# Tuning a minibinder against a xylose isomerase-like TIM barrel

The target was a xylose isomerase-like TIM barrel domain-containing protein from Bacillota. Its binding site combined exposed strands with flanking helices, which a 64-residue minibinder covered with three strands and a helix of its own.

Target sequence: MLARDIRLAHRLGFTVMRTKMPVITDDLAPVKNWREIIKMALPLAEKLGIKMCPEIHTPTNLKGQMVADFVDFIKETGTKNFGLNIDFSVFRTEFGENEYKDPHYTANVPEDLIPLLPYIYCCHAKFIHMSDDFEETTIPYKEIIQVLKDHNWDGYLLSEYEGADKYDPGYEVGQTLRKQHIMLKNYIGD

Starting binder: KIRIAIFLKDKDGDLEVAVPKDDDSSKVYFEVEDDAGDFDASEELLKKAKKLLKEAKEFLKEEE

In silico complex, binder last:
Amino acid sequence: MLARDIRLAHRLGFTVMRTKMPVITDDLAPVKNWREIIKMALPLAEKLGIKMCPEIHTPTNLKGQMVADFVDFIKETGTKNFGLNIDFSVFRTEFGENEYKDPHYTANVPEDLIPLLPYIYCCHAKFIHMSDDFEETTIPYKEIIQVLKDHNWDGYLLSEYEGADKYDPGYEVGQTLRKQHIMLKNYIGD
Amino acid sequence: KIRIAIFLKDKDGDLEVAVPKDDDSSKVYFEVEDDAGDFDASEELLKKAKKLLKEAKEFLKEEE
């Protein structure tokens, strides 16, 4: 499975590939043998220039043991082909009733990124709406991007719309994405 | 430096890709859903990926 996906990503010209299922279960716990699974894939990923990463999304605790164990593996192996993908949903400031009931949920703040920044290959800049003032109010984008700037993080923000209307017939990604890109550029500041 | 890529999903949910907003010479992020042609579906996945990449390119072509 990983070998096929690594070769396919390479053939298509991608540099980063999500490897969530081999390392994170559906209930957001580590897969028992994830270290062996990744170790077996590292030689091919290194040969083909593919960076593997789990997607870390809400309700994952950025200061929790699972994320710490991923970082420990990267430090122990010295690999440059396994790292992190942080979905900004981990910082969402609005909580549904179910998020409060998750025993693993912890409020993450943008500063929680700081010790992880050396290991983050890319981030999902997820959003569910854009206001007329070009703001996404459920995620503290200004503060997150300021942390990335202050620490000279080098990487990509993956612009990803997740609003409820994305499932509507005739869903169009266009203008909503452009609004978000304007917001992101304003905070990045060039 | 912080850069933006657009993220798109194919309508079947088998693939997700992200491509740079300002540079189409490299592609950033690739994701295959776990049950998307487990054995030898590489040709079908290639077709879907090329379609998604074409859609991303069309979105990024807007100049005016």
């Amino acid at each position: 499975m990983l070998a096929r996906d690594i070769r396919l990503a390479h053939r298509l010209g991608f540099t980063v590939m999500r490897t969530k299922m081999p390392v994170i279960t559906d209930d957001l716990a580590p897969v028992k043998n994830w270290r062996e699974i990744i170790k077996m894939a590292l030689p091919l990923a290194e040969k083909l220039g593919i960076k593997m990463c789990p997607e870390i999304h809400t309700p994952t605790n950025l200061k929790g043991q699972m994320v710490a164990d991923f970082v420990d593996f990267i430090k122990e192996t010295g690999t440059k082909n396994f790292g992190l993908n942080i979905d900004f949903s981990v910082f969402r400031t609005e909580f549904g009733e179910n998020e409060y009931k998750d025993p693993h949920y912890t409020a993450n703040v943008p500063e929680d990124l700081i010790p992880l920044l050396p290991y983050i290959y890319c981030c999902h800049a997820k959003f569910i709406h854009m206001s007329d003032d070009f703001e996404e109010t459920t995620i503290p984008y200004k503060e997150i991007i300021q942390v990335l700037k202050d620490h000279n993080w080098d990487g990509y923000l993956l612009s990803e719309y997740e609003g409820a209307d994305k499932y509507d017939p005739g869903y169009e990604v266009g203008q909503t994405l452009r609004k978000q890109h304007i917001m992101l550029k304003n905070y990045i500041g060039d | 430096k912080i850069r933006i890529a657009i993220f798109l999903k194919d309508k079947d949910g088998d693939l997700e890709v992200a491509v740079p907003k300002d540079d189409d010479s490299s592609k950033v992020y690739f994701e295959v859903e776990d049950d998307a042609g487990d054995f030898d579906a590489s040709e079908e996945l290639l077709k879907k990926a090329k379609k998604l990449l074409k859609e991303a390119k069309e979105f990024l072509k807007e100049e005016e």

All structures and binding changes described here were computed, and none was observed experimentally.

## A5S/V17K

Given A5S/V17K, the binder was predicted to bind far worse. Its Ala5 had paired through the backbone with the target's Leu157 and Ser159, while its Val17 lay against the target's Phe14. The mutant had no reliable bound arrangement, perhaps because these sheltered positions tolerated polar groups poorly.

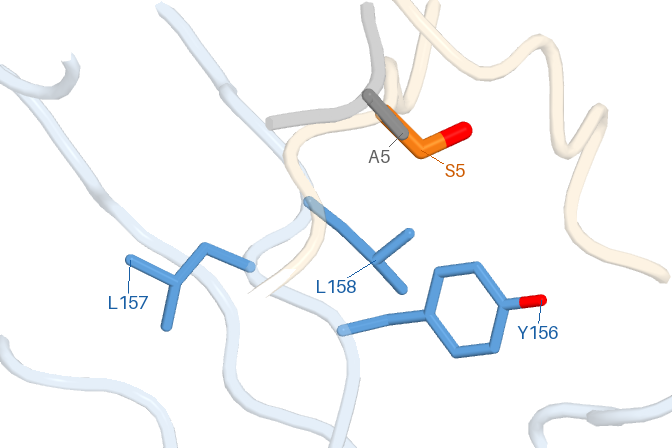
A5S beside target Tyr156, Leu157 and Leu158, with the old side chain gray, the new one orange and target residues blue. Only one of the repeated predictions is pictured each time, with dashes for its possible hydrogen bonds; the text goes by what most predictions agree on, which may be fewer bonds.

## R3K/K21P/Y29D

According to the prediction, R3K/K21P/Y29D bound worse than the running best. Binder Lys3 kept the salt bridge to target Asp154 but lost the hydrogen bond to Tyr156, and binder Pro21 made no lasting contact. Binder Asp29 gained a salt bridge to target Arg18 but gave up the tyrosine's contacts with Val16, Asn85, Cys122 and His124, probably a poor exchange.

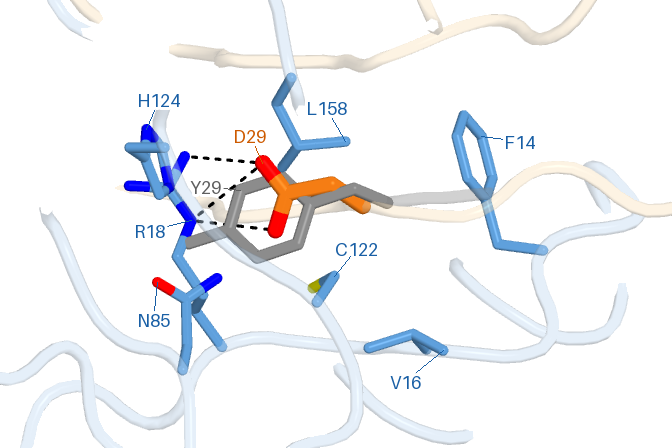
Y29D among target residues including Val16, Arg18, His124 and Leu158.

## I2L/A18L

What I2L/A18L produced in the model was much weaker binding. Binder Ile2 had nestled among target Leu148, Lys149, Leu157 and Ile188, and binder Ala18 had touched target Leu158. The mutant could not be placed with confidence. Both changes were hydrophobic, so shape or crowding seemed the likelier problem.

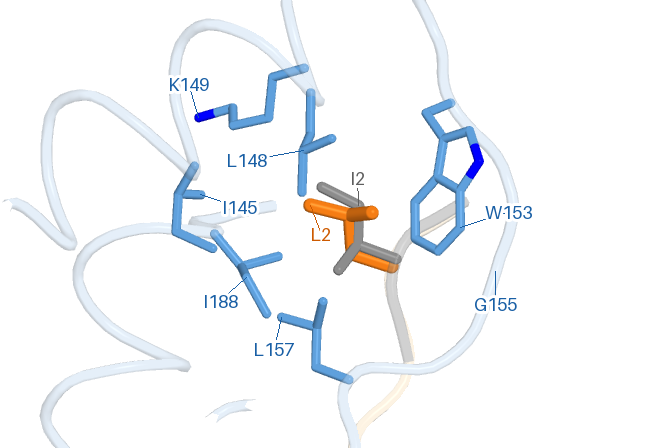
I2L with target residues including Leu148, Lys149, Leu157 and Ile188.

## I4M/A5I

The likely effect of I4M/A5I was a large loss of binding. Binder Ile4 had rested on target Leu184 and Lys185, next to the backbone pairing made by binder Ala5. No dependable complex emerged. A branched side chain at position 5 may have crowded the paired strands, though the methionine could also have contributed.

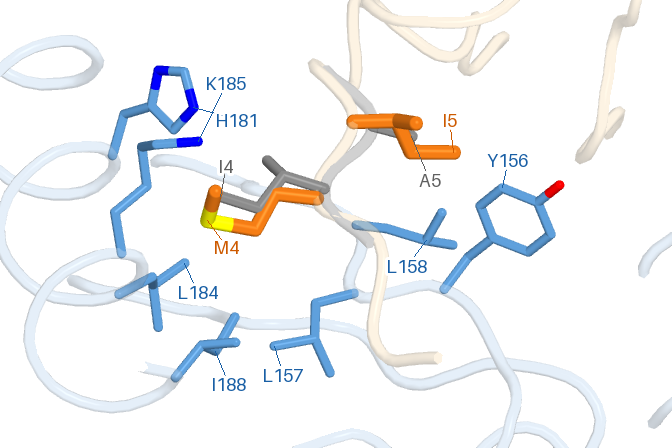
I4M/A5I near target residues including Leu157, Leu158, Leu184 and Lys185.

## K1N/F30R/E31T

With K1N/F30R/E31T, the model expected diminished binding. Binder Phe30 had packed against target Leu8, Ala9, Leu12 and Phe14 and paired with the backbone of Val16 and Arg18; arginine kept almost none of this. Binder Thr31 only grazed target Arg18, and binder Asn1 traded a backbone hydrogen bond to target Asp154 for one to Trp153. Putting a charge on the hydrophobic patch was plausibly the main cost.

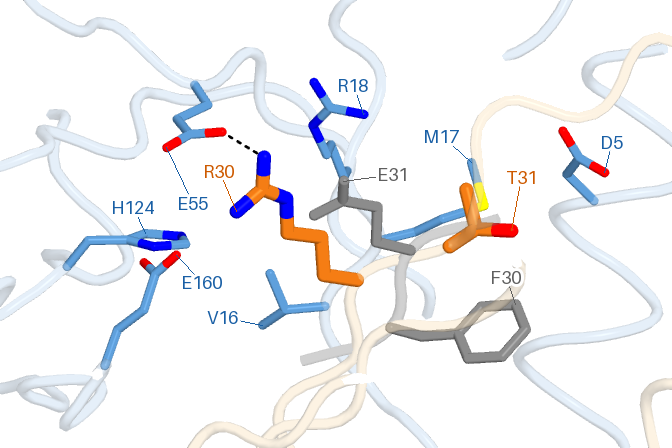
F30R/E31T near target residues including Val16, Met17, Arg18 and Glu55.

## E31S/E64Q

In predicted binding, E31S/E64Q made the binder superior to the running best. Binder Glu31 had formed a salt bridge with target Arg18 but also sat near the negatively charged Glu55. Serine still touched Arg18 and may have eased that repulsion, although binder Glu16 now approached Glu55. Binder position 64 had no persistent contact either way. Both changes were carried forward.

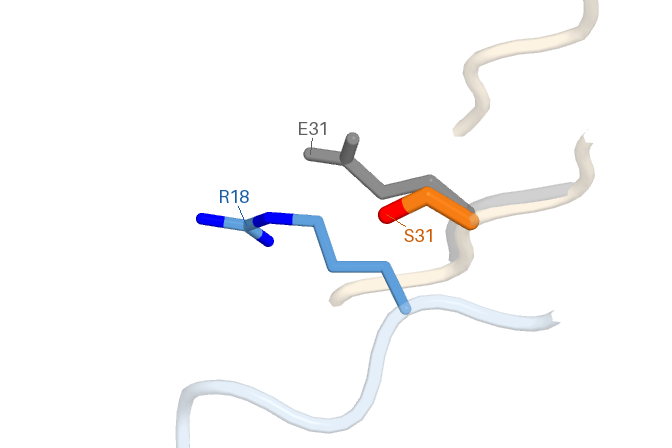
E31S beside target Arg18.

## K1F/I6Y

Given K1F/I6Y, the binder was expected to bind worse. Binder Tyr6 packed against target His181 and hydrogen-bonded to it, where isoleucine had hardly reached. Binder Phe1, however, exchanged the backbone hydrogen bond to target Asp154 for one to Trp153, and gained no packing for its ring. These contacts did not clearly explain the loss.

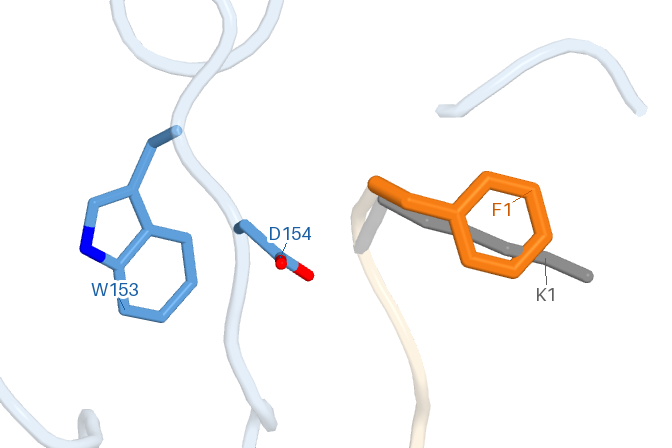
K1F beside target Trp153 and Asp154.

## F7Y/S31Y/E63L

According to the prediction, F7Y/S31Y/E63L bound about as well as the running best, which stayed unchanged. Binder Leu63 settled against target Gly174 and Leu177, improving on the glutamate's glancing contact. Binder Tyr7 kept target His124 and Glu160 but lost Leu158, while binder Tyr31 touched Arg18 as serine had. Salt bridges from binder Lys9 and Glu33 disappeared, so gains and losses may have cancelled.

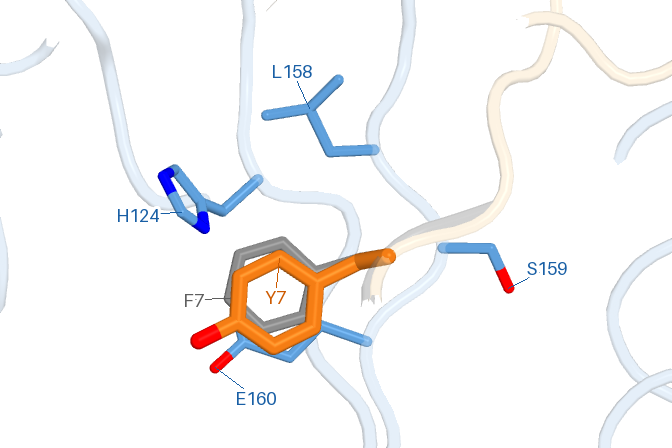
F7Y with target His124, Leu158, Ser159 and Glu160.

## K1R/S25L/D34Y

What K1R/S25L/D34Y produced was weaker predicted binding. Binder Asp34 had formed a salt bridge with target Arg4, which tyrosine merely brushed. Binder Arg1 kept its backbone bonds and added one to target Trp153, while binder position 25 stayed out of steady contact. Losing an acid beside the target's basic helix was one plausible cause.

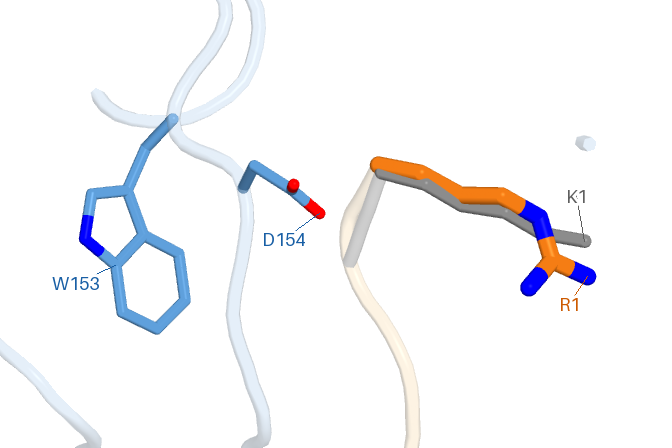
K1R beside target Trp153 and Asp154.

## I2A/F30H

The likely effect of I2A/F30H was that binding became far weaker. Binder Ala2 reached target Trp153 and kept Leu157, but lost Leu148, Lys149 and Ile188, and neighbouring backbone bonds rearranged. Binder His30 kept its strand pairing yet no longer touched target Leu8 or Leu12. Two hydrophobic anchors had thus shrunk together, which probably explained the size of the drop.

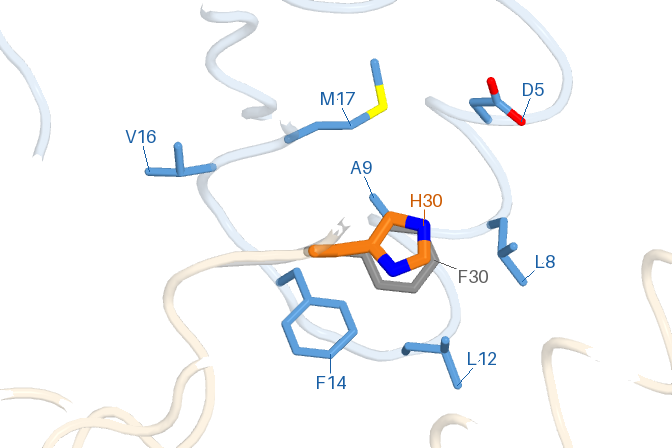
F30H among target residues including Leu8, Ala9, Leu12 and Phe14.

## K50F/L53E

With K50F/L53E, the model expected reduced binding. On the binder's helix, Phe50 packed against target Leu12, which lysine had scarcely touched, but Glu53 abandoned the leucine's contact with target Phe14. A carboxylate makes a poor partner for that ring, and the new packing apparently did not compensate.

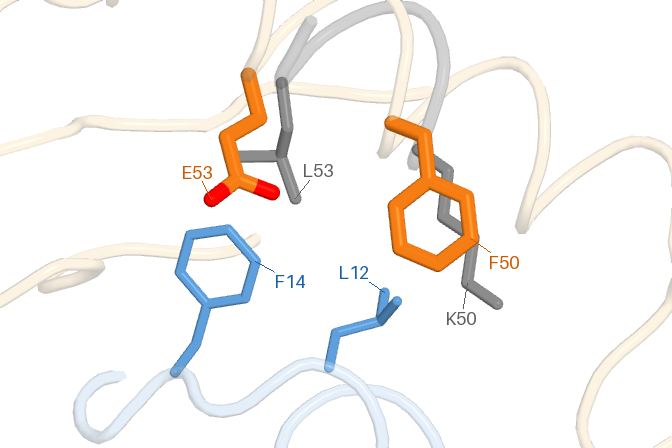
K50F/L53E beside target Leu12 and Phe14.

## F7Y/Y29G

In terms of binding, F7Y/Y29G presumably left the binder inferior to the running best. Binder Tyr7 preserved the phenylalanine's contacts, whereas Gly29 gave up packing against target Arg18, His124 and Leu158. Glycine also tends to destabilize strands. Together with the earlier aspartate, this suggested that position 29 benefited from its ring.

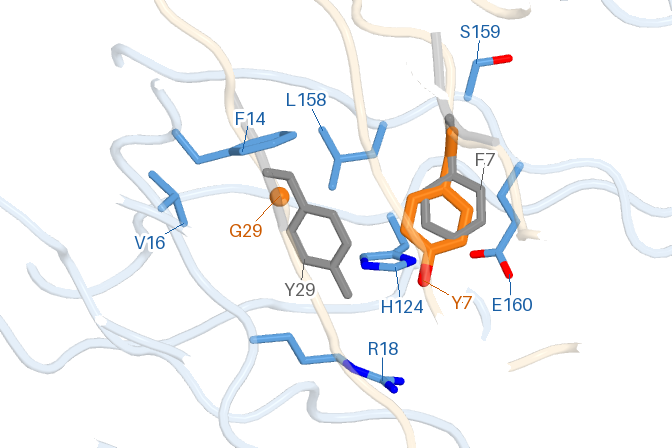
F7Y/Y29G with target residues including Arg18, His124, Leu158 and Glu160.

## F7R/L46M/E63I

Given F7R/L46M/E63I, the binder was predicted to bind much as before, and the changes were not kept. Binder Arg7 retained the ring's packing partners, adding a hydrogen bond to target His124 and a salt bridge to Glu160. Binder Met46 extended from target Leu12 to Leu8 and Arg11, and binder Ile63 met target Gly174. The extra contacts brought no net benefit, possibly because flexible and charged side chains are costly to bury.

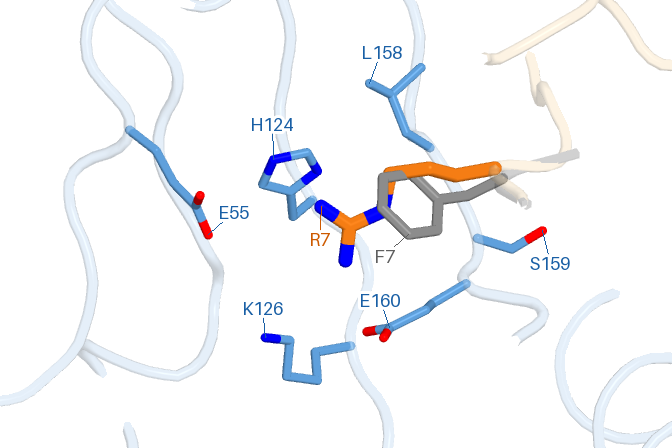
F7R among target residues including His124, Leu158 and Glu160.

## F7Y/V32K

According to the prediction, F7Y/V32K bound worse than the running best. Binder Tyr7 again preserved its contacts. Binder Val32 had packed against target Asp5; lysine formed a salt bridge with that residue but also brought positive charge close to target Arg4. Repulsion and lost packing may have outweighed the new ion pair.

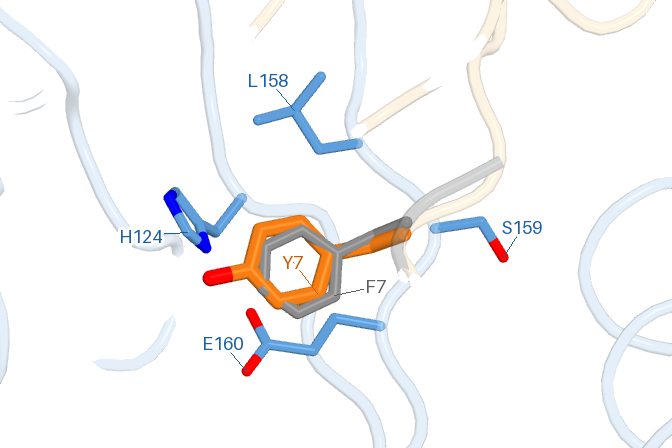
F7Y with target His124, Leu158, Ser159 and Glu160.

## R3K/K9Y

What R3K/K9Y produced in the model was essentially unaltered binding, so the running best stood. Binder Lys3 reproduced the arginine's contacts, including the salt bridge to target Asp154. Binder Tyr9 lost the lysine's salt bridge to target Glu162, but removed a repulsion with Lys166 and packed against Lys166 and Tyr167. That looked like an even trade.

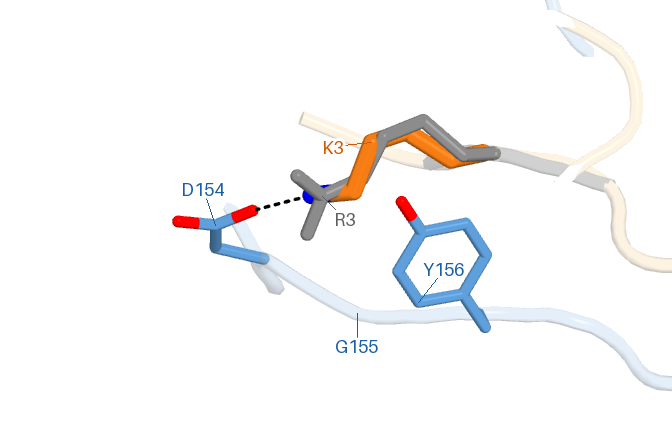
R3K beside target Asp154, Gly155 and Tyr156.

## A5L/F30W

The likely effect of A5L/F30W was a steep fall in binding. Both residues kept their backbone pairing and gained a neighbour: binder Leu5 reached target Leu158, and binder Trp30 reached target Met17. Meanwhile, binder Ala18 lost its contact with Leu158, and packing shifted at binder Ile2 and Ile4. The larger side chains may have overfilled an already snug interface.

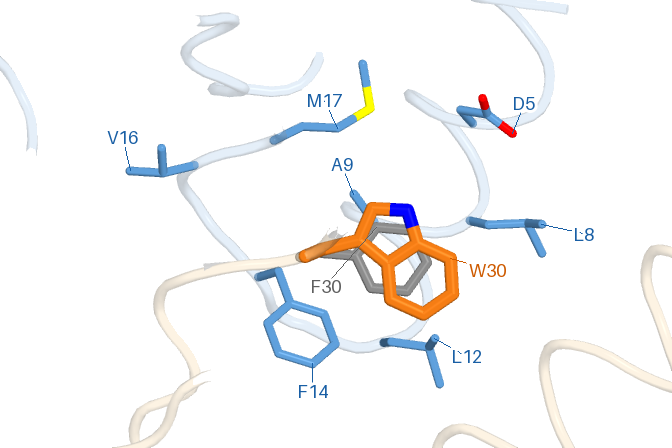
F30W among target residues including Leu8, Leu12, Phe14 and Met17.

## K1S/E63L

With K1S/E63L, the model expected improved binding. Binder Ser1 kept the backbone bonds to target Asp154 and Gly155. Binder Leu63 packed against target Gly174, Leu177 and Arg178 and made a backbone hydrogen bond to Arg178, where glutamate had barely engaged. This packing was a plausible contributor, but E63L had earlier appeared in a neutral mutant, so it could not take sole credit. Both changes were carried forward.

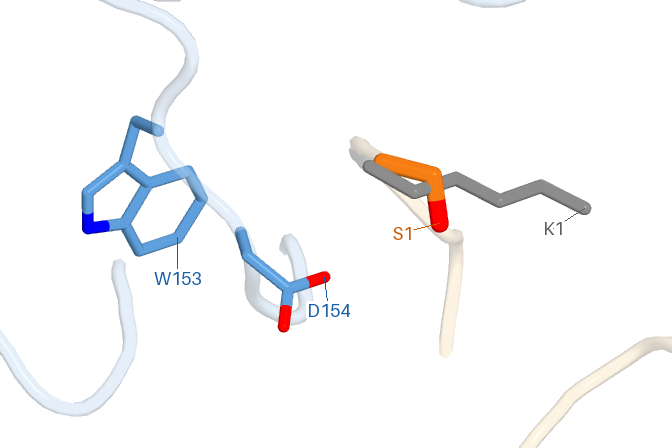
K1S beside target Trp153 and Asp154.

## D24S/S42E/L53W

In predicted binding, D24S/S42E/L53W put the binder ahead of the running best. Binder Ser42 had only skimmed the target's first helix; glutamate packed against its Arg4 and Leu8 and formed salt bridges with its Arg7 and Arg11. Binder Trp53 kept the contact with target Phe14, while binder position 24 remained without a steady partner. Charge complementarity was an appealing explanation, though no mutant tested it alone. All three changes were kept.

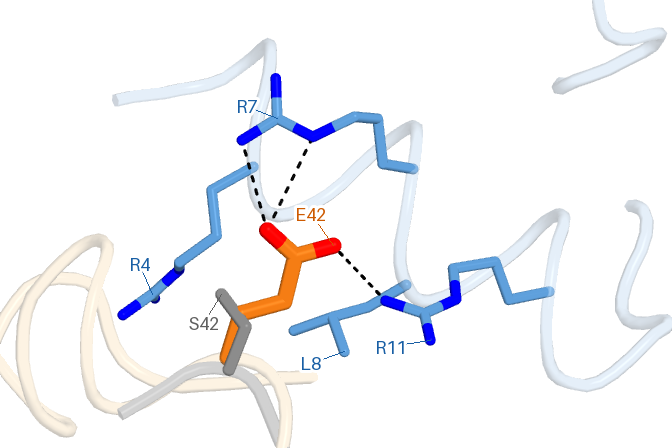
S42E with target Arg4, Arg7, Leu8 and Arg11.

## The overall best design

The best design carried K1S/D24S/E31S/S42E/L53W/E63L/E64Q. It was predicted to bind far better than the starting binder, with a confidently modelled interface.

Final binder: SIRIAIFLKDKDGDLEVAVPKDDSSSKVYFSVEDDAGDFDAEEELLKKAKKLWKEAKEFLKELQ

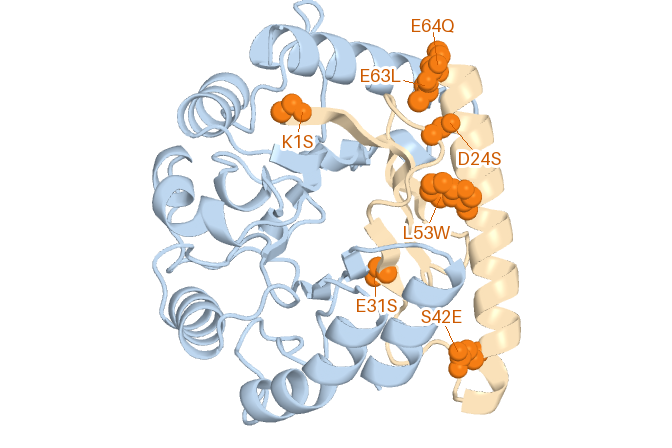
The final complex, with the target pale blue, the binder pale orange and side chains that differ from the start as orange spheres.

## What this target wants from a binder

The predictions favored preserving two stretches of backbone pairing: the binder's first strand with target Gly155, Leu157 and Ser159, and binder Phe30 with target Val16 and Arg18. Around these, they favored closely fitted hydrophobic side chains at binder Ile2, Ile4 and Phe30, a small Ala5, and an aromatic Tyr29. Every mutant that altered one of these fared worse, although the changes always came in combination.

Elsewhere there was more latitude. Binder position 3 accepted either arginine or lysine opposite target Asp154, and position 7 accepted a ring or arginine near target Glu160. The favored designs had serine at binder positions 1 and 31, acids at 34 and 42 near the arginines of the target's first helix, a hydrophobic residue at 53 against target Phe14, and leucine at 63 against target Leu177.

The predictions argued against enlarging binder Ala5, placing charges against the target's Leu8, Leu12 and Phe14 patch, or bringing positive charge near its Arg4. Extra contacts alone were no assurance of better predicted binding; the favored route was to keep the core intact and refine its edges.